Refining an antibody Fv against the RNase P protein

The target was the protein component of ribonuclease P from Lactobacillales, part of the enzyme that matures the 5′ ends of tRNAs. The site spanned β-strands, adjoining loops and nearby helices.

Target: MKKSYRVKSEKDFQALFSKGKSYANRKFVIYRLAKEQPHYRLGLSVSKKLGNAVTRNLIKRRLRHIVMALDLKDCHHDIVIIARKGVEGLTYQEMKSNLIHVLKIADLL

Starting Fv: VH: QVQLKESGPGLVAPSQSLSITCTVSGFWDKYMIVSWIRQPPGKGLEWLGVILYLNYKEYNSAFLSRLSISKDNSKSQVFLKMNSLQTDDTAIYYCVRDYDLLLDVWGAGTTVTVSS VL: DVLMTQTPLSLPVSLGDQASISCRSSQSLDFYDGLILLEWYLQKPGQSPQLLIYKASERFSGVPDRFSGSGSGTDFTLKINRVEAEDLGLYYCFQTLDDPNTFGGGTKLEIK

A model of the two together, with the target as the first chain:
């Protein structure tokens, strides 16, 4: 994923959490915040509770691949996807299915 | 607009199996999440399990060995099967839509009585 | 499993009274910044449960403003200002932090 599509600064994460709207399903939480920007930006949060660094990096890589493969709506939001307990046990297709579902709930897909 | 309706056997003998069908009308989406919840007579609500898009399932551990949830997208139906029934499995059984972690649409419930 | 404990088990009231129902969880229901995974449901006599409150304090669509939820962490309260006859029934708190999701034991709101 291109660096311009990533939420990077701590200030931007804090704005997302304090001012953004939240949506959830059993596997993911999404925060979204409308921004004056040419496209969406994506942050990923995978807690240490879900596994060691190898496991967490695998989850993040899969989530990035899924989001990049999806055609998000003409979106100008900052978006954070937070993995919940149980994501570490999902296959790629199960991860994709749950992510599509919560993105639709969040009106992003 | 979305409606859920449970259809079950009513009376079942101990040691037998329970099968309940939840039929969804108004709107069906293959991404729809359905949970099963029961309520024994005079008691509170008990979450049984859930089924998602790719037949991913989670069950309450107390029922894990004898509970099975499945669905048929072509019929807009979700199925609950529970084996080895005992009299304390007597309850009203509900299918419920899970949207944004909210149990927002409930079926009317179907009463199952386990008695010899 | 997350244990949900409600008090009282029975709450006798007169119409027009204020009512307060407590729910306590065995672990914090705060999930990430500002999200609280606690809901309240009402089951009226002879009916299926219906959603009242989500995210601890947000009223679901169509729920009268006499219902209010509050709390965070492990302690939560549902309040009913000026109880009406249609408010009578069983109240349940419900957590969606962890699987299995779990209900409280219920509180019966009934006439004195």
């Amino acid at each position: 994923m291109k660096k311009s599509y990533r939420v990077k600064s701590e200030k931007d994460f804090q704005a997302l959490f304090s001012k953004g709207k939240s949506y959830a399903n059993r596997k993911f939480v999404i925060y979204r915040l409308a921004k004056e920007q040419p496209h969406y930006r994506l942050g990923l949060s995978v807690s240490k509770k879900l596994g060691n660094a190898v496991t967490r990096n695998l989850i993040k890589r899969r989530l990035r691949h899924i989001v990049m493969a999806l055609d998000l709506k003409d979106c100008h939001h900052d978006i954070v996807i937070i993995a919940r307990k149980g994501v570490e046990g999902l296959t790629y297709q199960e991860m994709k299915s749950n992510l599509i579902h919560v993105l639709k709930i969040a009106d992003l897909l | 607009q979305v409606q859920l309706k449970e259809s079950g056997p009513g009376l079942v003998a101990p040691s037998q199996s329970l099968s309940i069908t939840c039929t969804v009308s108004g709107f069906w989406d293959k991404y729809m999440i359905v949970s099963w919840i029961r309520q024994p007579p005079g008691k509170g609500l008990e979450w049984l399990g859930v089924i998602l898009y790719l037949n991913y399932k989670e069950y309450n551990s107390a029922f894990l060995s004898r509970l099975s949830i499945s669905k048929d997208n072509s019929k807009s139906q979700v199925f609950l099967k529970m084996n080895s029934l005992q009299t304390d499995d007597t309850a009203i059984y509900y299918c419920v839509r899970d949207y944004d972690l909210l149990l927002d649409v409930w079926g009317a419930g179907t009463t199952v009585t386990v008695s010899s | 499993d997350v244990l949900m404990t409600q008090t009282p088990l029975s709450l006798p009231v007169s119409l027009g009274d204020q009512a307060s129902i407590s729910c306590r969880s065995s672990q914090s229901l705060d999930f990430y910044d500002g999200l609280i995974l606690l809901e309240w449901y009402l089951q009226k006599p002879g009916q299926s449960p219906q959603l009242l409150i989500y995210k601890a304090s947000e009223r679901f669509s169509g729920v009268p403003d006499r219902f209010s939820g509050s709390g965070s962490g492990t302690d939560f309260t549902l309040k009913i200002n000026r109880v009406e006859a249609e408010d009578l029934g069983l109240y349940y708190c419900f957590q969606t932090l962890d699987d299995p999701n779990t209900f409280g034991g219920g509180t019966k709101l009934e006439i004195k």

All structures and outcomes here were predicted computationally, and none was verified by experiment. Numbering is sequential along each chain. Binder residues carry VH or VL, and the parent means the best design at that point.

The model said VH D100Y weakened the interface. The CDR-H3 aspartate had hydrogen-bonded to the backbone of target A24 and rested against I105. The mutant could not be placed reliably, perhaps because a ring was too bulky so close to the target backbone.

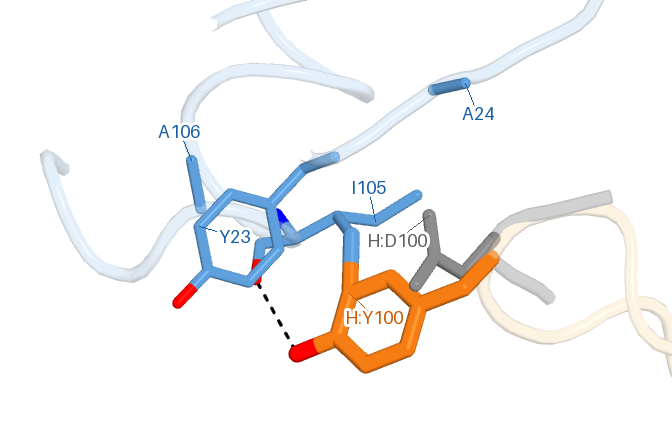
VH D100Y near target Y23, A24 and I105, with the old side chain gray, the new one orange and target residues blue. Throughout, dashed lines are the polar contacts of just the one model drawn; only those that persist from model to model count as bonds in the text.

Per the model, VL D99W severely impaired recognition. This CDR-L3 aspartate had formed a salt bridge with target R26. Tryptophan removed the charge and added bulk, either of which could explain why no dependable binding mode emerged.

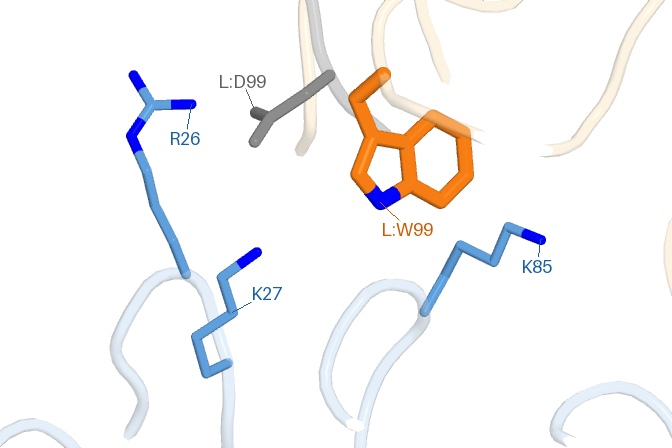
VL D99W near target R26, K27 and K85.

The binder was next changed by VH I33D, and predicted binding improved. The CDR-H1 isoleucine had leaned on target H101. Aspartate only grazed that histidine, while VH Y53 gained contact with it. An acid may have suited the basic surroundings, though the contacts offered no clear explanation. This mutant became the parent.

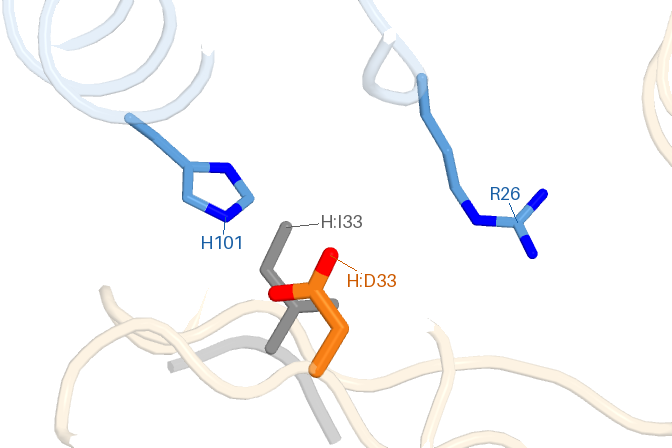
VH I33D near target R26 and H101.

Following VH Y56K, the Fv was expected to bind about as tightly as the parent. By now this CDR-H2 tyrosine only brushed target K27, L90 and E94. Lysine made a salt bridge to E94, while VH L52 gained contact with target R26 and VH Y53 with S97. Exposed ion pairs often barely repay the cost of shedding water, which may have applied here. The tyrosine stayed.

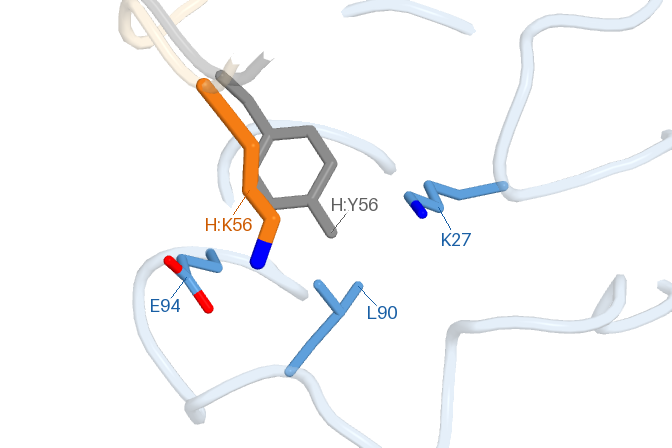
VH Y56K near target K27, L90 and E94.

In the VL F31W mutant, the modelled interaction was far weaker than in the parent. The CDR-L1 phenylalanine had nestled against target V29, I82 and R84. Tryptophan kept the aromatic character but left the pose uncertain, suggesting that this largely hydrophobic patch was particular about shape.

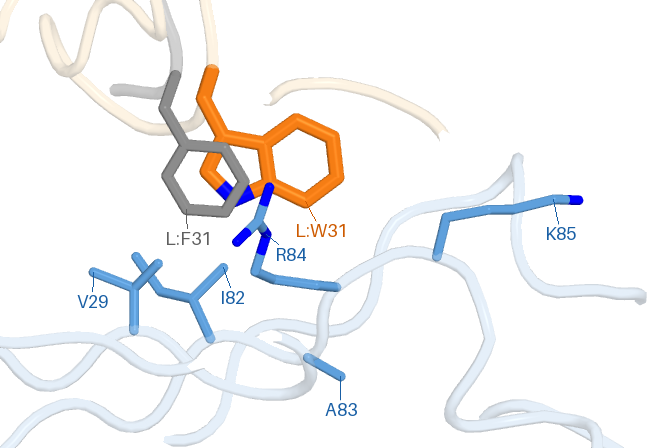
VL F31W near target V29, I82 and R84.

With VH Y99S, the Fv was predicted to bind much less well. The CDR-H3 tyrosine had lain against target I105, and the serine mutant found no convincing pose. Serine was probably too small to cover the isoleucine, and the ring may also have braced the loop.

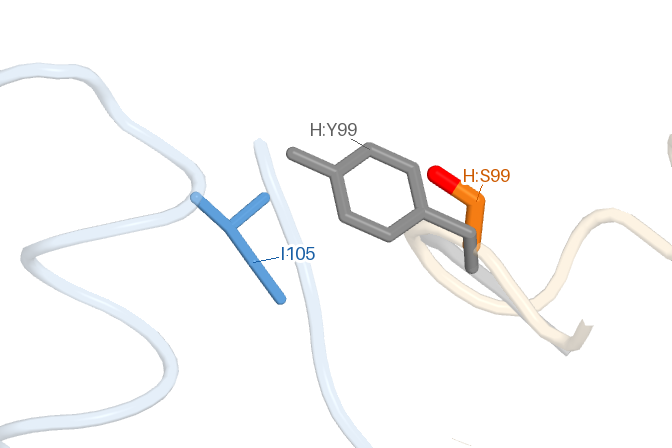
VH Y99S beside target I105.

The model said VL N101Q left the interface about as strong. Asparagine and glutamine both hydrogen-bonded to target R26 from CDR-L3, so the amide apparently mattered more than its reach. The swap was not kept.

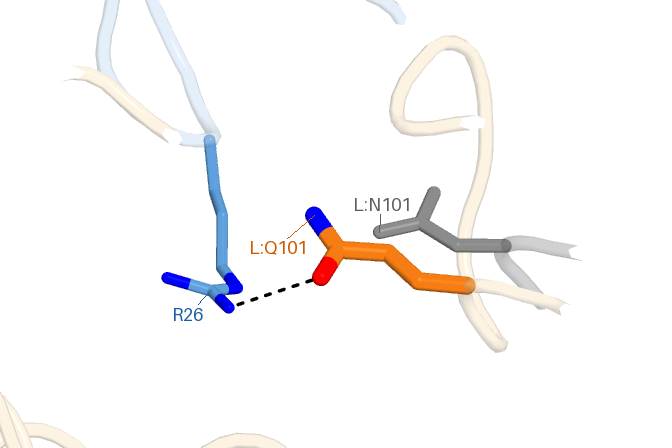
VL N101Q beside target R26.

Per the model, VH L101I + VL F31A + VL L35T greatly impaired recognition. VH L101 had lain along target A24, N25 and R26, VL F31 against V29, I82 and R84, and VL L35 against V29. The mutant had no trustworthy pose. Shrinking both VL side chains plausibly uncovered target V29, but the loss could not be assigned to any one swap.

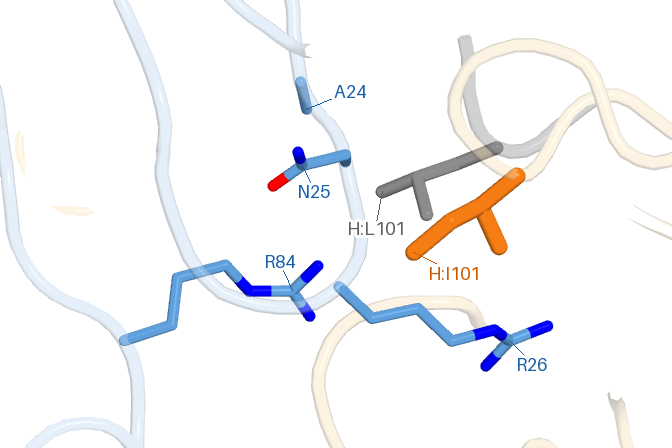
VH L101I near target A24, N25 and R26, with the mutant laid onto the parent's pose.

Changing the binder by VH D100S had essentially no net effect on predicted binding. Serine kept the hydrogen bond to the target A24 backbone and the contact with I105. It lost the parent's contact with target Y23, while VL D33 gained a backbone hydrogen bond to target Y31. Taken with the tyrosine mutant, this suggested that the position needed a small polar group, with charge optional. Aspartate stayed.

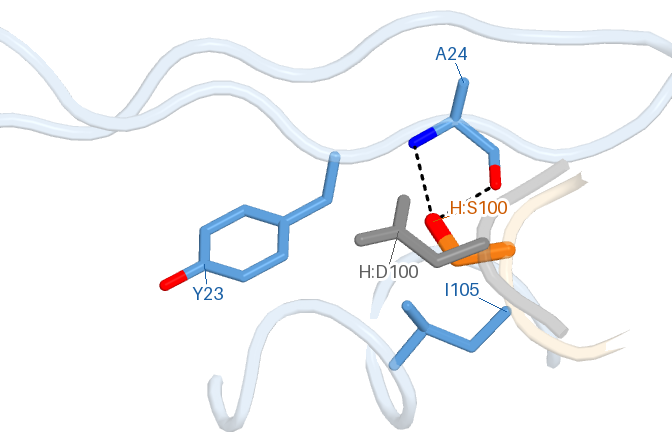
VH D100S near target Y23, A24 and I105.

Following VH L52F + VL F31D + VL Y32D, the Fv was expected to bind far less tightly. VH L52 had only skimmed target R26 and N98. VL F31 had covered its usual patch, while VL Y32 touched target F17, Y31 and I82 and hydrogen-bonded to S45. The model could not settle on a pose. Putting carboxylates against hydrophobic surface was a likely cost, although crowding by the new VH ring could also have contributed.

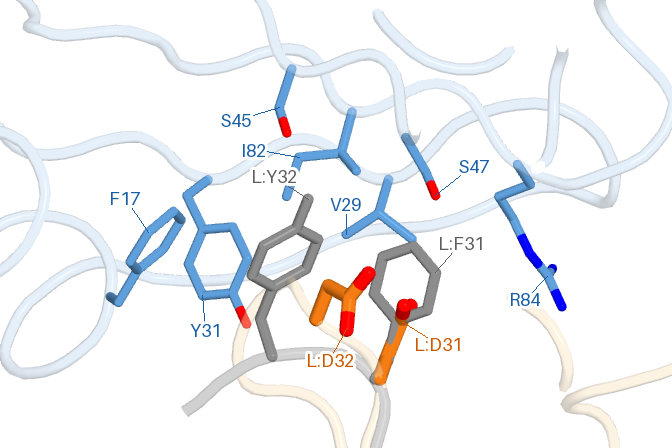
VL F31D + VL Y32D near target F17, V29, S45 and I82, with the mutant laid onto the parent's pose.

In the VL K55S mutant, the computed interaction was much weaker than in the parent. The CDR-L2 lysine had hydrogen-bonded to both the side chain and backbone of target S22. Serine made no lasting contact, presumably because it could not reach that strand.

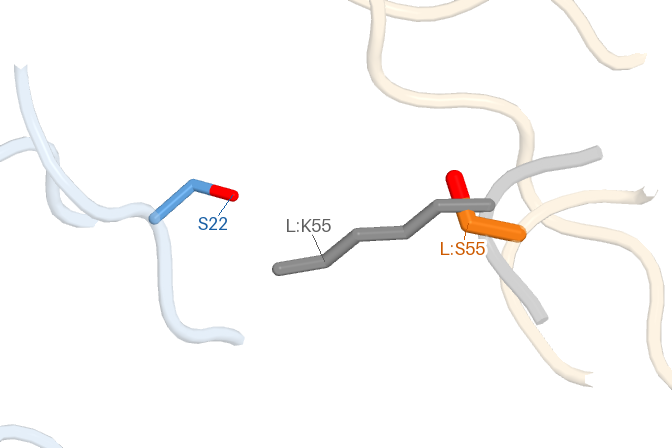
VL K55S beside target S22.

With VH Y53F, the Fv was predicted to bind more tightly. The CDR-H2 tyrosine had hydrogen-bonded to the backbone of target S97 and rested against H101. Phenylalanine kept only the histidine contact. The hydroxyl may have cost more to bury than its bond returned, or it may have constrained the ring. This mutant became the parent.

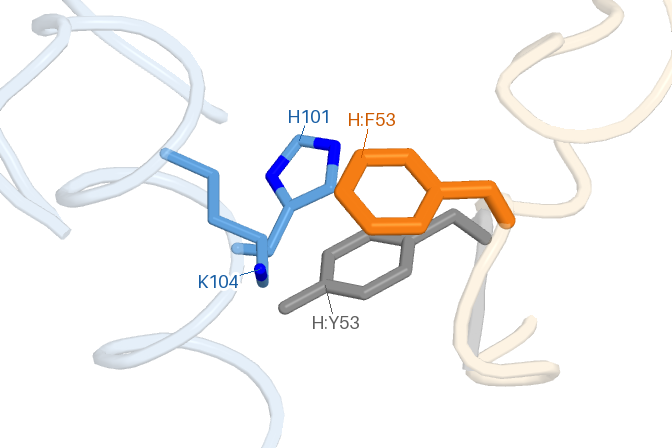
VH Y53F near target H101 and K104, with the old binder laid onto the new pose.

The model said VL G34N left the interface roughly as strong. The CDR-L1 glycine had no persistent target contact, whereas asparagine hydrogen-bonded to the backbone of target F17. Giving up glycine's backbone freedom may have offset that bond. Glycine stayed.

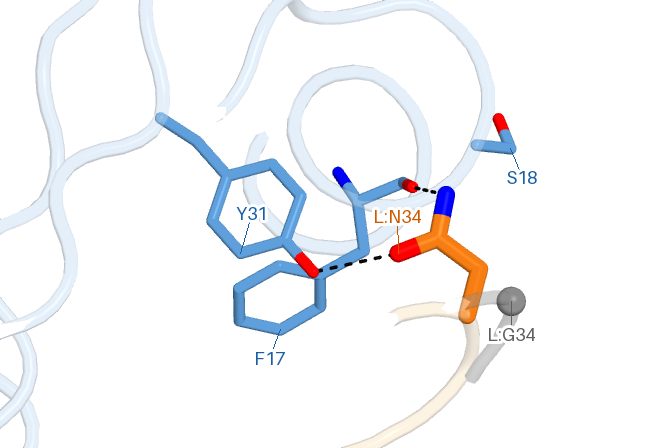
VL G34N near target F17, S18 and Y31.

Per the model, VH D98E probably enhanced recognition. Both acids formed a salt bridge from CDR-H3 to target R26, but in the mutant VH Y31 also met target I100, and VH F53 met N98. The extra methylene may have preserved the bridge while letting VH sit better against the helix. The swap was carried forward.

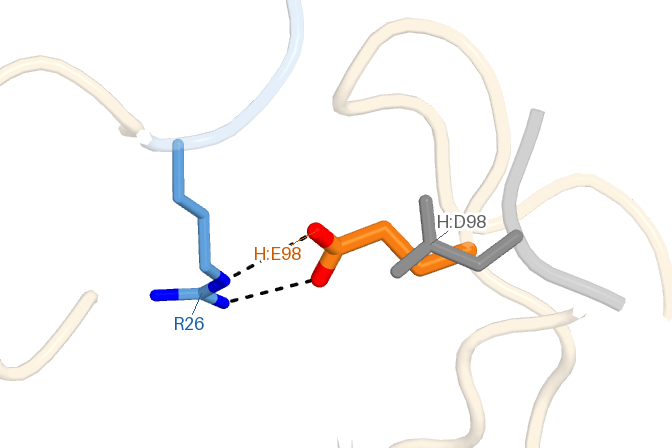
VH D98E beside target R26.

The binder was then changed by VH L54D + VL Y32A + VL D33P, and predicted binding improved. VH D54 hydrogen-bonded to target N98, where leucine had leaned on S97. VL A32 touched target Y31, giving up the tyrosine's contacts with F17 and I82 and its hydrogen bond to S45. VL P33 kept the contact with target F17 and made a backbone hydrogen bond to Y31, while VH Y56 gained contact with target K27. Proline may have stiffened CDR-L1 and suited F17 better than an acid, but no swap could be credited alone. All three were kept.

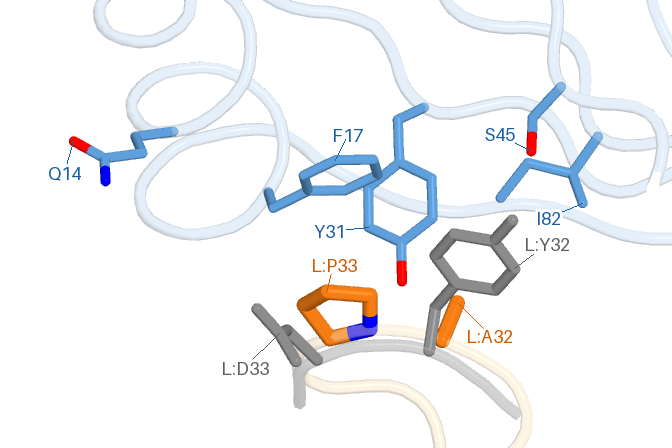
VL Y32A + VL D33P near target F17, Y31, S45 and I82.

That mutant was the best overall, with a confidently modelled interface and far better predicted binding than the start. It carried VH I33D + Y53F + L54D + D98E and VL Y32A + D33P.

Final Fv: VH: QVQLKESGPGLVAPSQSLSITCTVSGFWDKYMDVSWIRQPPGKGLEWLGVILFDNYKEYNSAFLSRLSISKDNSKSQVFLKMNSLQTDDTAIYYCVREYDLLLDVWGAGTTVTVSS VL: DVLMTQTPLSLPVSLGDQASISCRSSQSLDFAPGLILLEWYLQKPGQSPQLLIYKASERFSGVPDRFSGSGSGTDFTLKINRVEAEDLGLYYCFQTLDDPNTFGGGTKLEIK

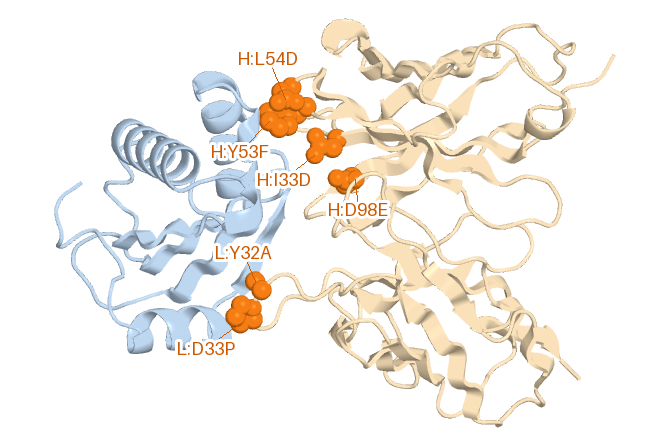
The final complex, with the target pale blue, the binder pale orange and side chains differing from the start as orange spheres.

The predictions favored surrounding target R26 with acids at VH 98 (preferably glutamate) and VL 99, plus an amide at VL 101. They favored phenylalanine at VL 31 over target V29 and I82, tyrosine at VH 99 against I105, a small polar residue at VH 100 for the A24 backbone, and lysine at VL 55 to reach S22. Near target H101, they preferred phenylalanine at VH 53 and aspartate at VH 33. Aspartate at VH 54, alanine at VL 32 and proline at VL 33 were supported only as a set.

The modelled changes to avoid were large rings at VH 100 or VL 99 and shortening VH Y99 or VL K55. Every mutant that replaced VL F31 also fared badly, while new polar contacts from VH 56 or VL 34 brought no clear predicted gain.